# Mutating a nanobody against a Microbacteriaceae response regulator

The target is a response regulator transcription factor from Microbacteriaceae.

Target sequence: MANDDPAADAVIGAVRGARQVPPESDPTGPVSVVIVDDHDLFREGVAAILRHDPRMAVVGQGSSSPDAVSLTAALDPDVLLLDVELPGGSARATVARIHRSSPRTRIVILTMHRDTLLKDELLAAGAFAYLTKATPTAGLVQTMLFAGAVARGVRAVPEASARPARQRASILSPREQEVLHLLAQARSNRDIADAMSIAEGTVKRHTSSIYAKLGARSRMEAVRKAFLLGIFARDDL

Starting nanobody, numbered sequentially rather than by an antibody scheme: QVQLVESGGALVQPGGSLRLSCAASGFTSDRIALRWYRQAPGKEREWVAGMDTKFGGTSYEDSVKGRFTISRDDARNTVYLQMNSLKPEDTAVYYCNVYDEEDYWGQGTQVTVSS

A model of the two together, with the target as the first chain:
Amino acid sequence: MANDDPAADAVIGAVRGARQVPPESDPTGPVSVVIVDDHDLFREGVAAILRHDPRMAVVGQGSSSPDAVSLTAALDPDVLLLDVELPGGSARATVARIHRSSPRTRIVILTMHRDTLLKDELLAAGAFAYLTKATPTAGLVQTMLFAGAVARGVRAVPEASARPARQRASILSPREQEVLHLLAQARSNRDIADAMSIAEGTVKRHTSSIYAKLGARSRMEAVRKAFLLGIFARDDL
Amino acid sequence: QVQLVESGGALVQPGGSLRLSCAASGFTSDRIALRWYRQAPGKEREWVAGMDTKFGGTSYEDSVKGRFTISRDDARNTVYLQMNSLKPEDTAVYYCNVYDEEDYWGQGTQVTVSS
């Protein structure tokens, strides 16, 4: 039971609670979503699910890779929900092109495929998250809301003047980024030390520095804040 | 060749209305994104509104939702931005943009909202 860690559960709940605190007082309106999938019944079913939550608005739907590119360029959605088996282009090329042309849009993959190599390739190309079509409705909704919050944080112009995207990427040293990546894989400090060929005490110093730089009080909070800030180039576990 | 010409910028009082036009020609694809951007003095250029030409979907930046409307006259190859309930914060140079594998920009038209 991965949720037997009360400190980790509290951190995850606090991060989600902080992001959810003012949904009804949010002046920015609902998270805008484009859905692209060539299976009509599935796509309409997902659209209905997302529309049930008043914090989301489906602003476009398409059925091909070129549709995904043109809709995101035109509509600047907070989130693109993208199937990987689409006519008109490879999934990796489509993700990479949208990431370049619509860098604010968070790309959430929703697919039948459980292929770890494909997942890694799509995340490296710029996808924000990778979900299977077996994902429970609650998990899909929470992922879409989280992706939308991240997209809106990048668009929050008043705060963008103080923390540009390049600065977010440079907050952690390369060593700290390596440690954070291994922390996100639920590795112990000993396992991290072994993987990096350094002393366990050195790992603890890195984790303390990471926590301080991210304003985090725990491992799970640090991982979530790094993800929110766009620092963390992660494999979804 | 791609040509974009904006017009309709003016000085208006707060609460007034204005319609911007963008004559857009020379495109080779039916899958283009039509967009309006604006740039206030000393600020970064920001997206305001967009329209997908294939499906006709529209989207708006939050501060202009309900006040601005993007539209298209297919017969004239012209994109419009109807701006209602104008505020001093809407003062900016407004740019027409077309994305067709590359970004194409007009020269901009000045909108000033002042008493």
């Amino acid at each position: 039971m991965a949720n037997d860690d009360p400190a980790a559960d509290a951190v995850i709940g606090a991060v989600r609670g902080a992001r959810q605190v003012p949904p009804e007082s949010d002046p920015t309106g609902p998270v805008s979503v484009v859905i692209v999938d060539d299976h009509d019944l599935f796509r309409e079913g997902v659209a209905a699910i997302l529309r049930h939550d008043p914090r989301m608005a489906v602003v476009g739907q398409g059925s091909s890779s070129p549709d995904a590119v043109s809709l995101t360029a035109a509509l600047d959605p907070d989130v693109l929900l993208l199937d990987v088996e689409l006519p008109g282009g490879s999934a990796r090329a489509t993700v990479a092109r949208i990431h370049r042309s619509s860098p604010r849009t968070r790309i959430v993959i929703l697919t039948m495929h459980r292929d770890t190599l494909l997942k890694d390739e799509l995340l490296a190309a710029g996808a924000f998250a990778y979900l299977t079509k077996a994902t429970p409705t609650a998990g899909l909704v929470q992922t879409m809301l989280f992706a939308g919050a991240v997209a809106r944080g990048v668009r929050a112009v008043p705060e963008a003047s103080a923390r540009p995207a390049r600065q977010r990427a440079s907050i952690l040293s390369p060593r700290e980024q390596e440690v954070l990546h291994l922390l996100a894989q639920a590795r112990s400090n000993r396992d991290i030390a072994d993987a990096m060929s350094i002393a366990e005490g050195t790992v603890k110093r890195h984790t303390s520095s990471i926590y301080a730089k991210l304003g985090a009080r725990s491992r799970m909070e640090a991982v979530r804040k790094a993800f929110l800030l766009g620092i963390f180039a992660r494999d979804d576990l | 060749q791609v040509q974009l010409v904006e017009s309709g910028g003016a000085l208006v009082q707060p609460g007034g209305s204005l319609r911007l036009s963008c004559a857009a020609s020379g495109f080779t694809s039916d899958r283009i994104a039509l967009r309006w951007y604006r740039q206030a003095p000393g600020k970064e250029r920001e997206w305001v509104a967009g329209m997908d030409t294939k499906f006709g979907g529209t989207s708006y930046e939050d501060s202009v939702k309900g006040r601005f409307t993007i539209s298209r006259d297919d017969a004239r190859n012209t994109v419009y931005l109807q701006m209602n309930s104008l505020k001093p914060e809407d003062t900016a140079v407004y740019y027409c943009n077309v994305y067709d594998e590359e970004d194409y920009w007009g020269q901009g038209t000045q909108v000033t909202v002042s008493s």

All structures and changes in binding described here come from computation, and none has been measured.

## 1. S59T

The nanobody's S59, in CDR2, rests against target L75 and hydrogen-bonds to its backbone. S59T keeps the hydroxyl and adds a methyl group.

The variant underperforms the starting design in silico, and its position on the target becomes uncertain. Threonine branches close to the backbone, so the methyl may crowd L75 or turn the hydroxyl away from its partner.

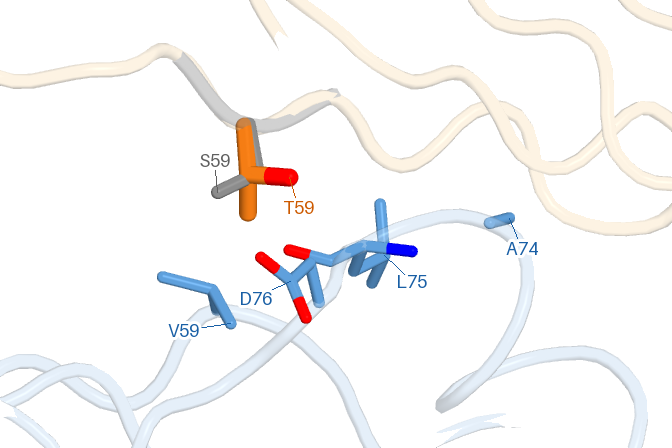
S59T overlaid on the earlier pose near target V59, A74, L75 and D76, with the old side chain gray, the new one orange and target residues blue. These views use one predicted model apiece and draw its polar contacts as dashes; the text follows the consensus of the predictions, so the two can differ.

## 2. K54P

K54, also in CDR2, forms a salt bridge with D67 on a target helix. K54P replaces it with an uncharged, rigid ring.

The predicted effect is strongly negative, with no reliable binding geometry. Proline cannot pair with D67, but it also restricts the backbone and removes an amide hydrogen. Distortion of the loop could matter as much as the missing charge.

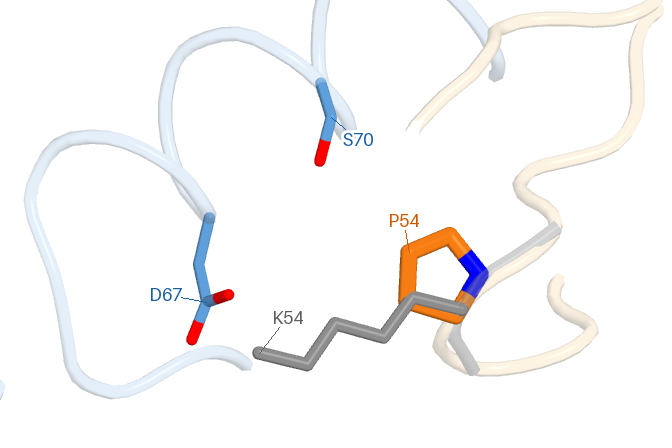
K54P overlaid on the earlier pose, with target D67 and S70.

## 3. R31Q

In CDR1, R31 lies against target P66 and S70 and makes its own salt bridge to D67. R31Q substitutes a shorter, neutral side chain that is still polar.

The prediction is essentially unchanged, so the starting design remains the current lead. Q31 keeps the S70 contact while losing P66 and D67. This salt bridge appears dispensable, perhaps because exposed ion pairs often gain little over interacting with water.

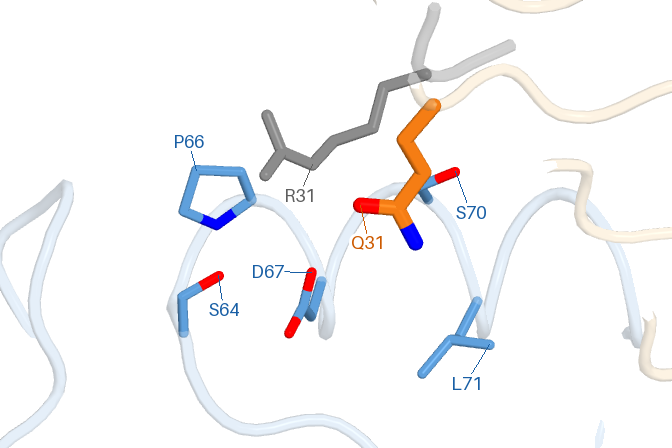
R31Q with target S64, P66, D67, S70 and L71.

## 4. A33I

The methyl group of A33 in CDR1 meets the target's helical A73 and A74. A33I puts a larger, branched hydrophobic group there.

This variant comes out far behind in the prediction and cannot be placed dependably on the target. Alanines facing each other let backbones approach closely, so isoleucine probably holds the surfaces apart despite its suitable nonpolar chemistry.

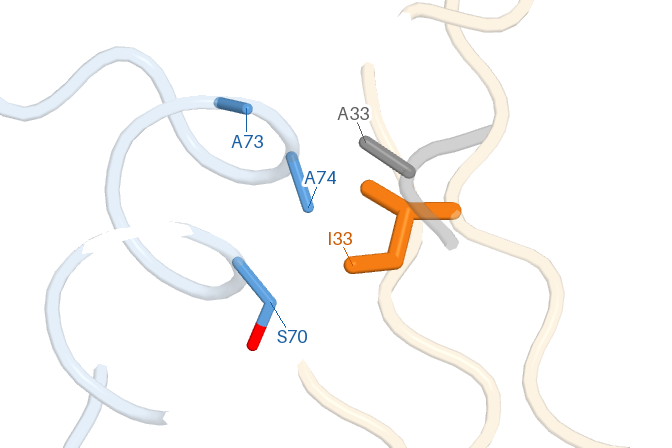
A33I overlaid on the earlier pose, with target S70, A73 and A74.

## 5. E101A

E101 in CDR3 only grazes target R97. E101A removes its carboxylate and most of its length.

In silico, the mutant underperforms by a wide margin, leaving no trustworthy pose. So slight a contact does not explain the size of the drop. Longer-range attraction to R97 or a role in shaping CDR3 is possible, but neither is established.

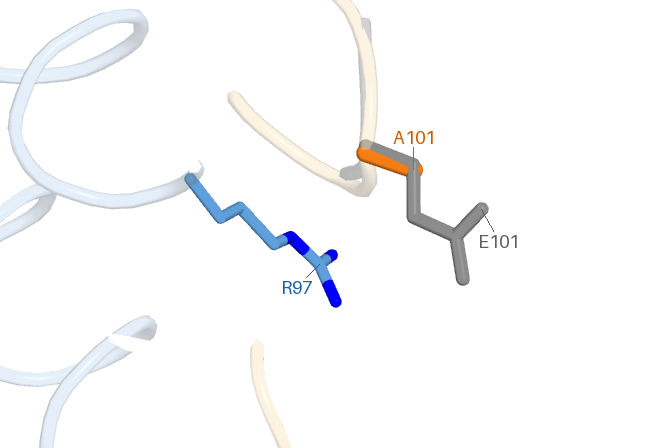
E101A overlaid on the earlier pose, with target R97.

## 6. I32L

I32 sits in CDR1 between the contact residues R31 and A33, with no persistent target contact of its own. I32L moves the side chain's branch point outward without changing its size.

The variant comes out ahead in the prediction and becomes the current lead, so all later variants carry L32. Leucine makes no lasting target contact either, and framework D62 loses its contact with target T28. The contacts do not account for the gain, though leucine might seat CDR1 more comfortably.

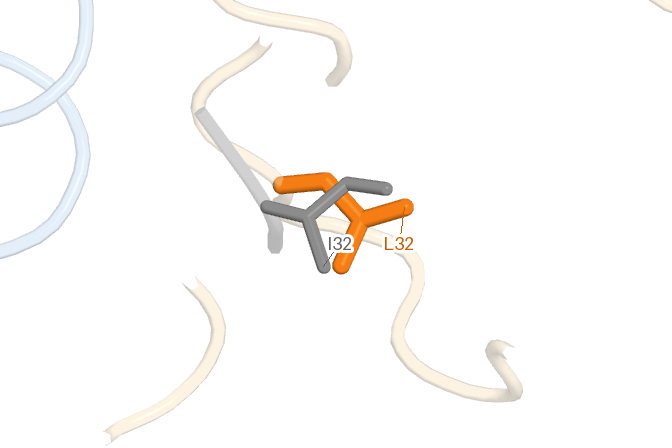
I32L, with no target residue near enough to be drawn.

## 7. E101G

The nanobody's E101, which brushes target R97, now loses its side chain entirely through E101G.

Against the current lead, the predicted effect is heavily negative, and the docking is again unresolved. Glycine adds flexibility, but alanine also did badly, so the simpler inference is that glutamate supplies something both lack. Its faint contact does not reveal what.

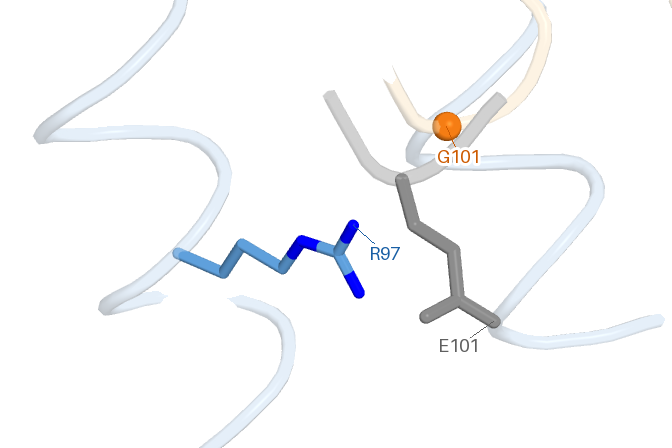
E101G with target R97.

## 8. S59F

S59F exchanges the CDR2 serine that touches and hydrogen-bonds to target L75 for a large aromatic residue.

It falls far behind the current lead in the prediction, with no well-defined complex. Phenylalanine has no hydroxyl to offer the backbone and needs much more room. Together with S59T, this suggests a tight site suited to a small, unbranched hydrogen-bonding group.

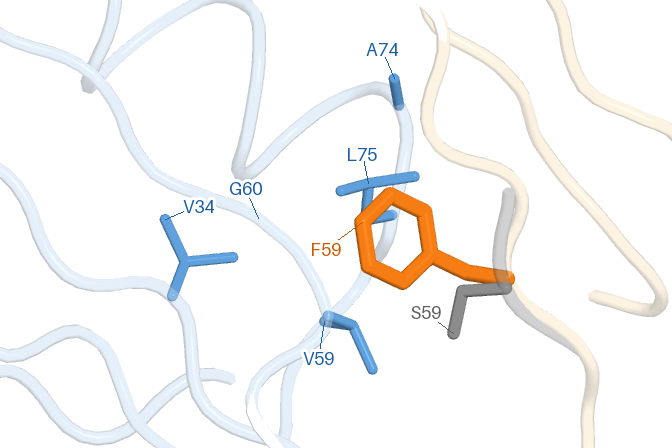
S59F overlaid on the earlier pose, with target V34, V59, G60, A74 and L75.

## 9. Y99D

Y99 in CDR3 starts out lying against the target's helical A73 and S101. Y99D trades the ring for a short, negatively charged side chain.

The variant badly underperforms in silico, and no convincing binding mode emerges. Aspartate probably cannot cover the same surface, and placing a charge against the methyl group of A73 would shed water with little in return.

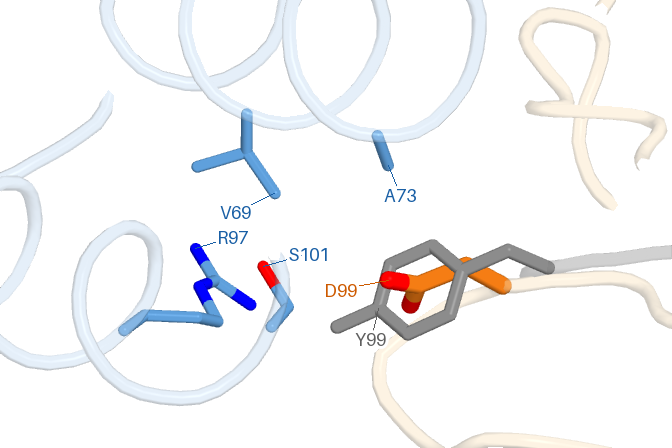
Y99D with target V69, A73, R97 and S101.

## 10. G50W

G50 in CDR2 makes only glancing contact with target A74 and L75. G50W swaps the smallest residue for the largest.

The predicted effect is sharply negative, and the nanobody has no clear placement. A light contact need not mean spare room. Glycine probably leaves the space that the target helix occupies, and an indole ring would intrude on it.

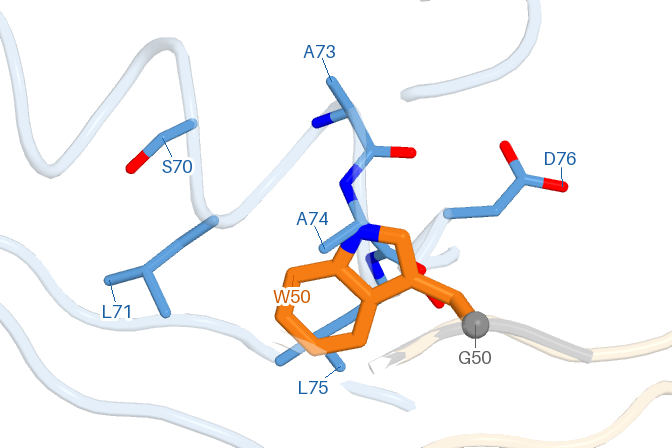
G50W overlaid on the earlier pose, with target S70, L71, A73, A74, L75 and D76.

## 11. D52R

D52 in CDR2 sits against target L71. D52R reverses its charge and lengthens it considerably.

This mutant comes out a long way behind in the prediction, without a credible pose. Although the acidic target D67 is nearby, arginine may be too large for the space at L71, and it adds positive charge near the nanobody's K54. Size and charge cannot be separated here.

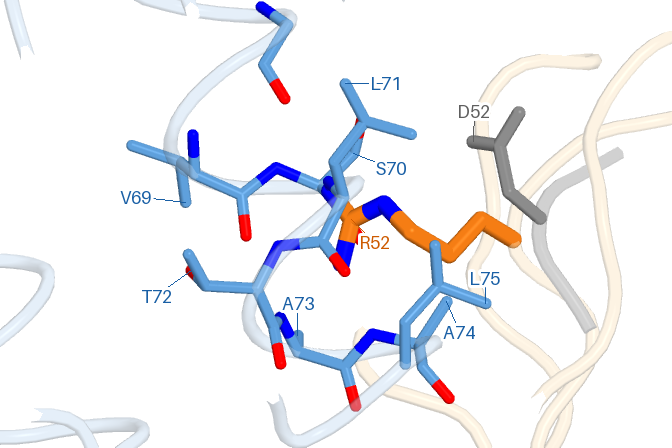
D52R overlaid on the earlier pose, with target D67 and the stretch from V69 to L75.

## 12. R31T

R31T puts a short, branched polar residue in place of the CDR1 arginine that contacts target P66 and S70 and pairs with D67.

The variant underperforms the current lead in silico. T31 only skims S70, and the other contacts are gone. Glutamine also gave up the salt bridge, at no evident cost, so the likelier explanation is threonine's shorter reach or its branching.

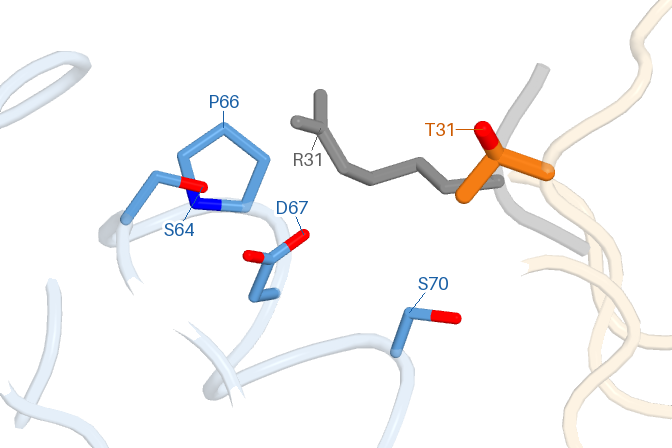
R31T with target S64, P66, D67 and S70.

## 13. F55V

In the current lead, F55 of CDR2 covers target G62, D67 and L71. F55V keeps the position hydrophobic but makes it smaller.

The two designs come out about level in the prediction, and the mutation is not carried forward. V55 touches only D67, and the nanobody's K54 loses its salt bridge to that residue. Meanwhile, its D52 gains a hydrogen bond to target S70 and its D62 a salt bridge with target R152.

These gains may offset the losses. The result also suggests that the earlier K54P penalty involves more than a lost salt bridge.

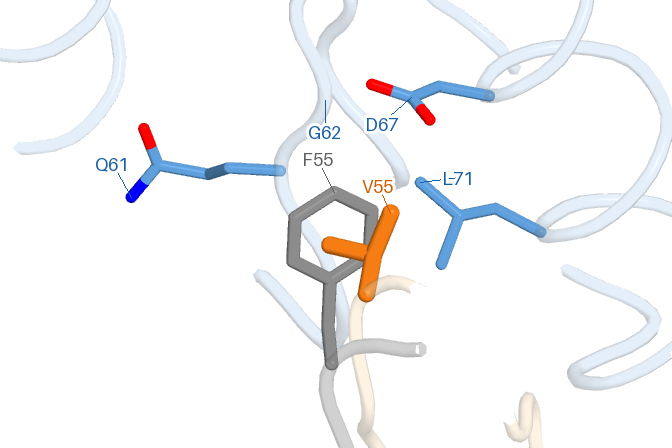
F55V with target Q61, G62, D67 and L71.

## 14. G57Y

G57 in CDR2 lies just within reach of target V59 and L75. G57Y adds a large aromatic ring bearing a hydroxyl.

The variant outperforms the current lead by a wide margin in silico and replaces it. Y57 lies across target V59, G60, Q61, L71 and L75, and hydrogen-bonds to the backbone of Q61.

Tyrosine appears to fill unused space between the helix and the neighboring strand, covering nonpolar surface while satisfying a backbone polar group. Unlike G50, this glycine seems to have room beside it.

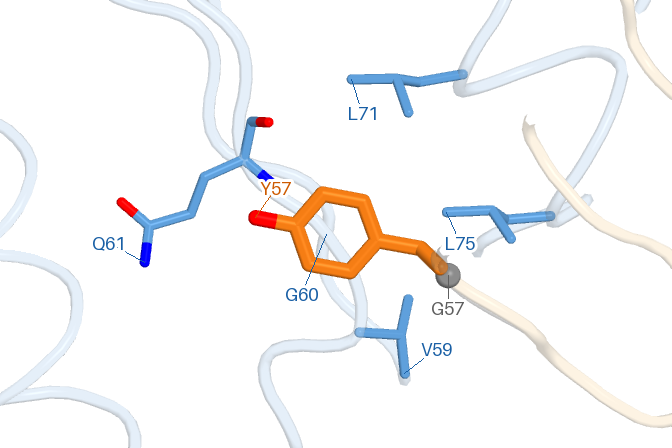
G57Y with target V59, G60, Q61, L71 and L75.

## The final design and what the target favors

The best design combines I32L and G57Y. It comes out far ahead of the starting nanobody in the prediction, with a confidently modelled interface.

Final sequence: QVQLVESGGALVQPGGSLRLSCAASGFTSDRLALRWYRQAPGKEREWVAGMDTKFGYTSYEDSVKGRFTISRDDARNTVYLQMNSLKPEDTAVYYCNVYDEEDYWGQGTQVTVSS

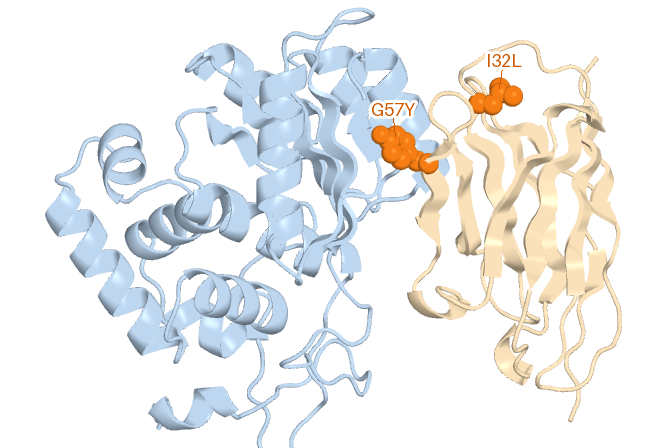
The final complex, with the target pale blue, the nanobody pale orange and the side chains that differ from the start as orange spheres.

The predictions favor a binder that fits closely along the target's helical surface from P66 to L75 and extends onto V59, G60 and Q61. Tyrosine at nanobody position 57 provides that extension, while leucine at 32 seems to help indirectly.

Close to the helix, the modelled preference is for small residues: A33 opposite target A73 and A74, G50 beside A74 and L75, and S59 bonding to the L75 backbone. The nanobody's D52 against L71, Y99 against A73 and E101 near R97 are also worth keeping, although the role of E101 is unexplained. Its R35 hydrogen bond to the A73 backbone, W47 contacts with L75 and D76, and D62 salt bridge to R152 complete the final interface, but these positions are untested.

There is more freedom around target D67. Nanobody position 31 accepts arginine or glutamine, position 55 accepts phenylalanine or valine, and neither salt bridge to D67 looks essential by itself. The predictions argue against added bulk at 33, 50 and 59, threonine at 31, arginine at 52, proline at 54, aspartate at 99, and trimming E101 to alanine or glycine.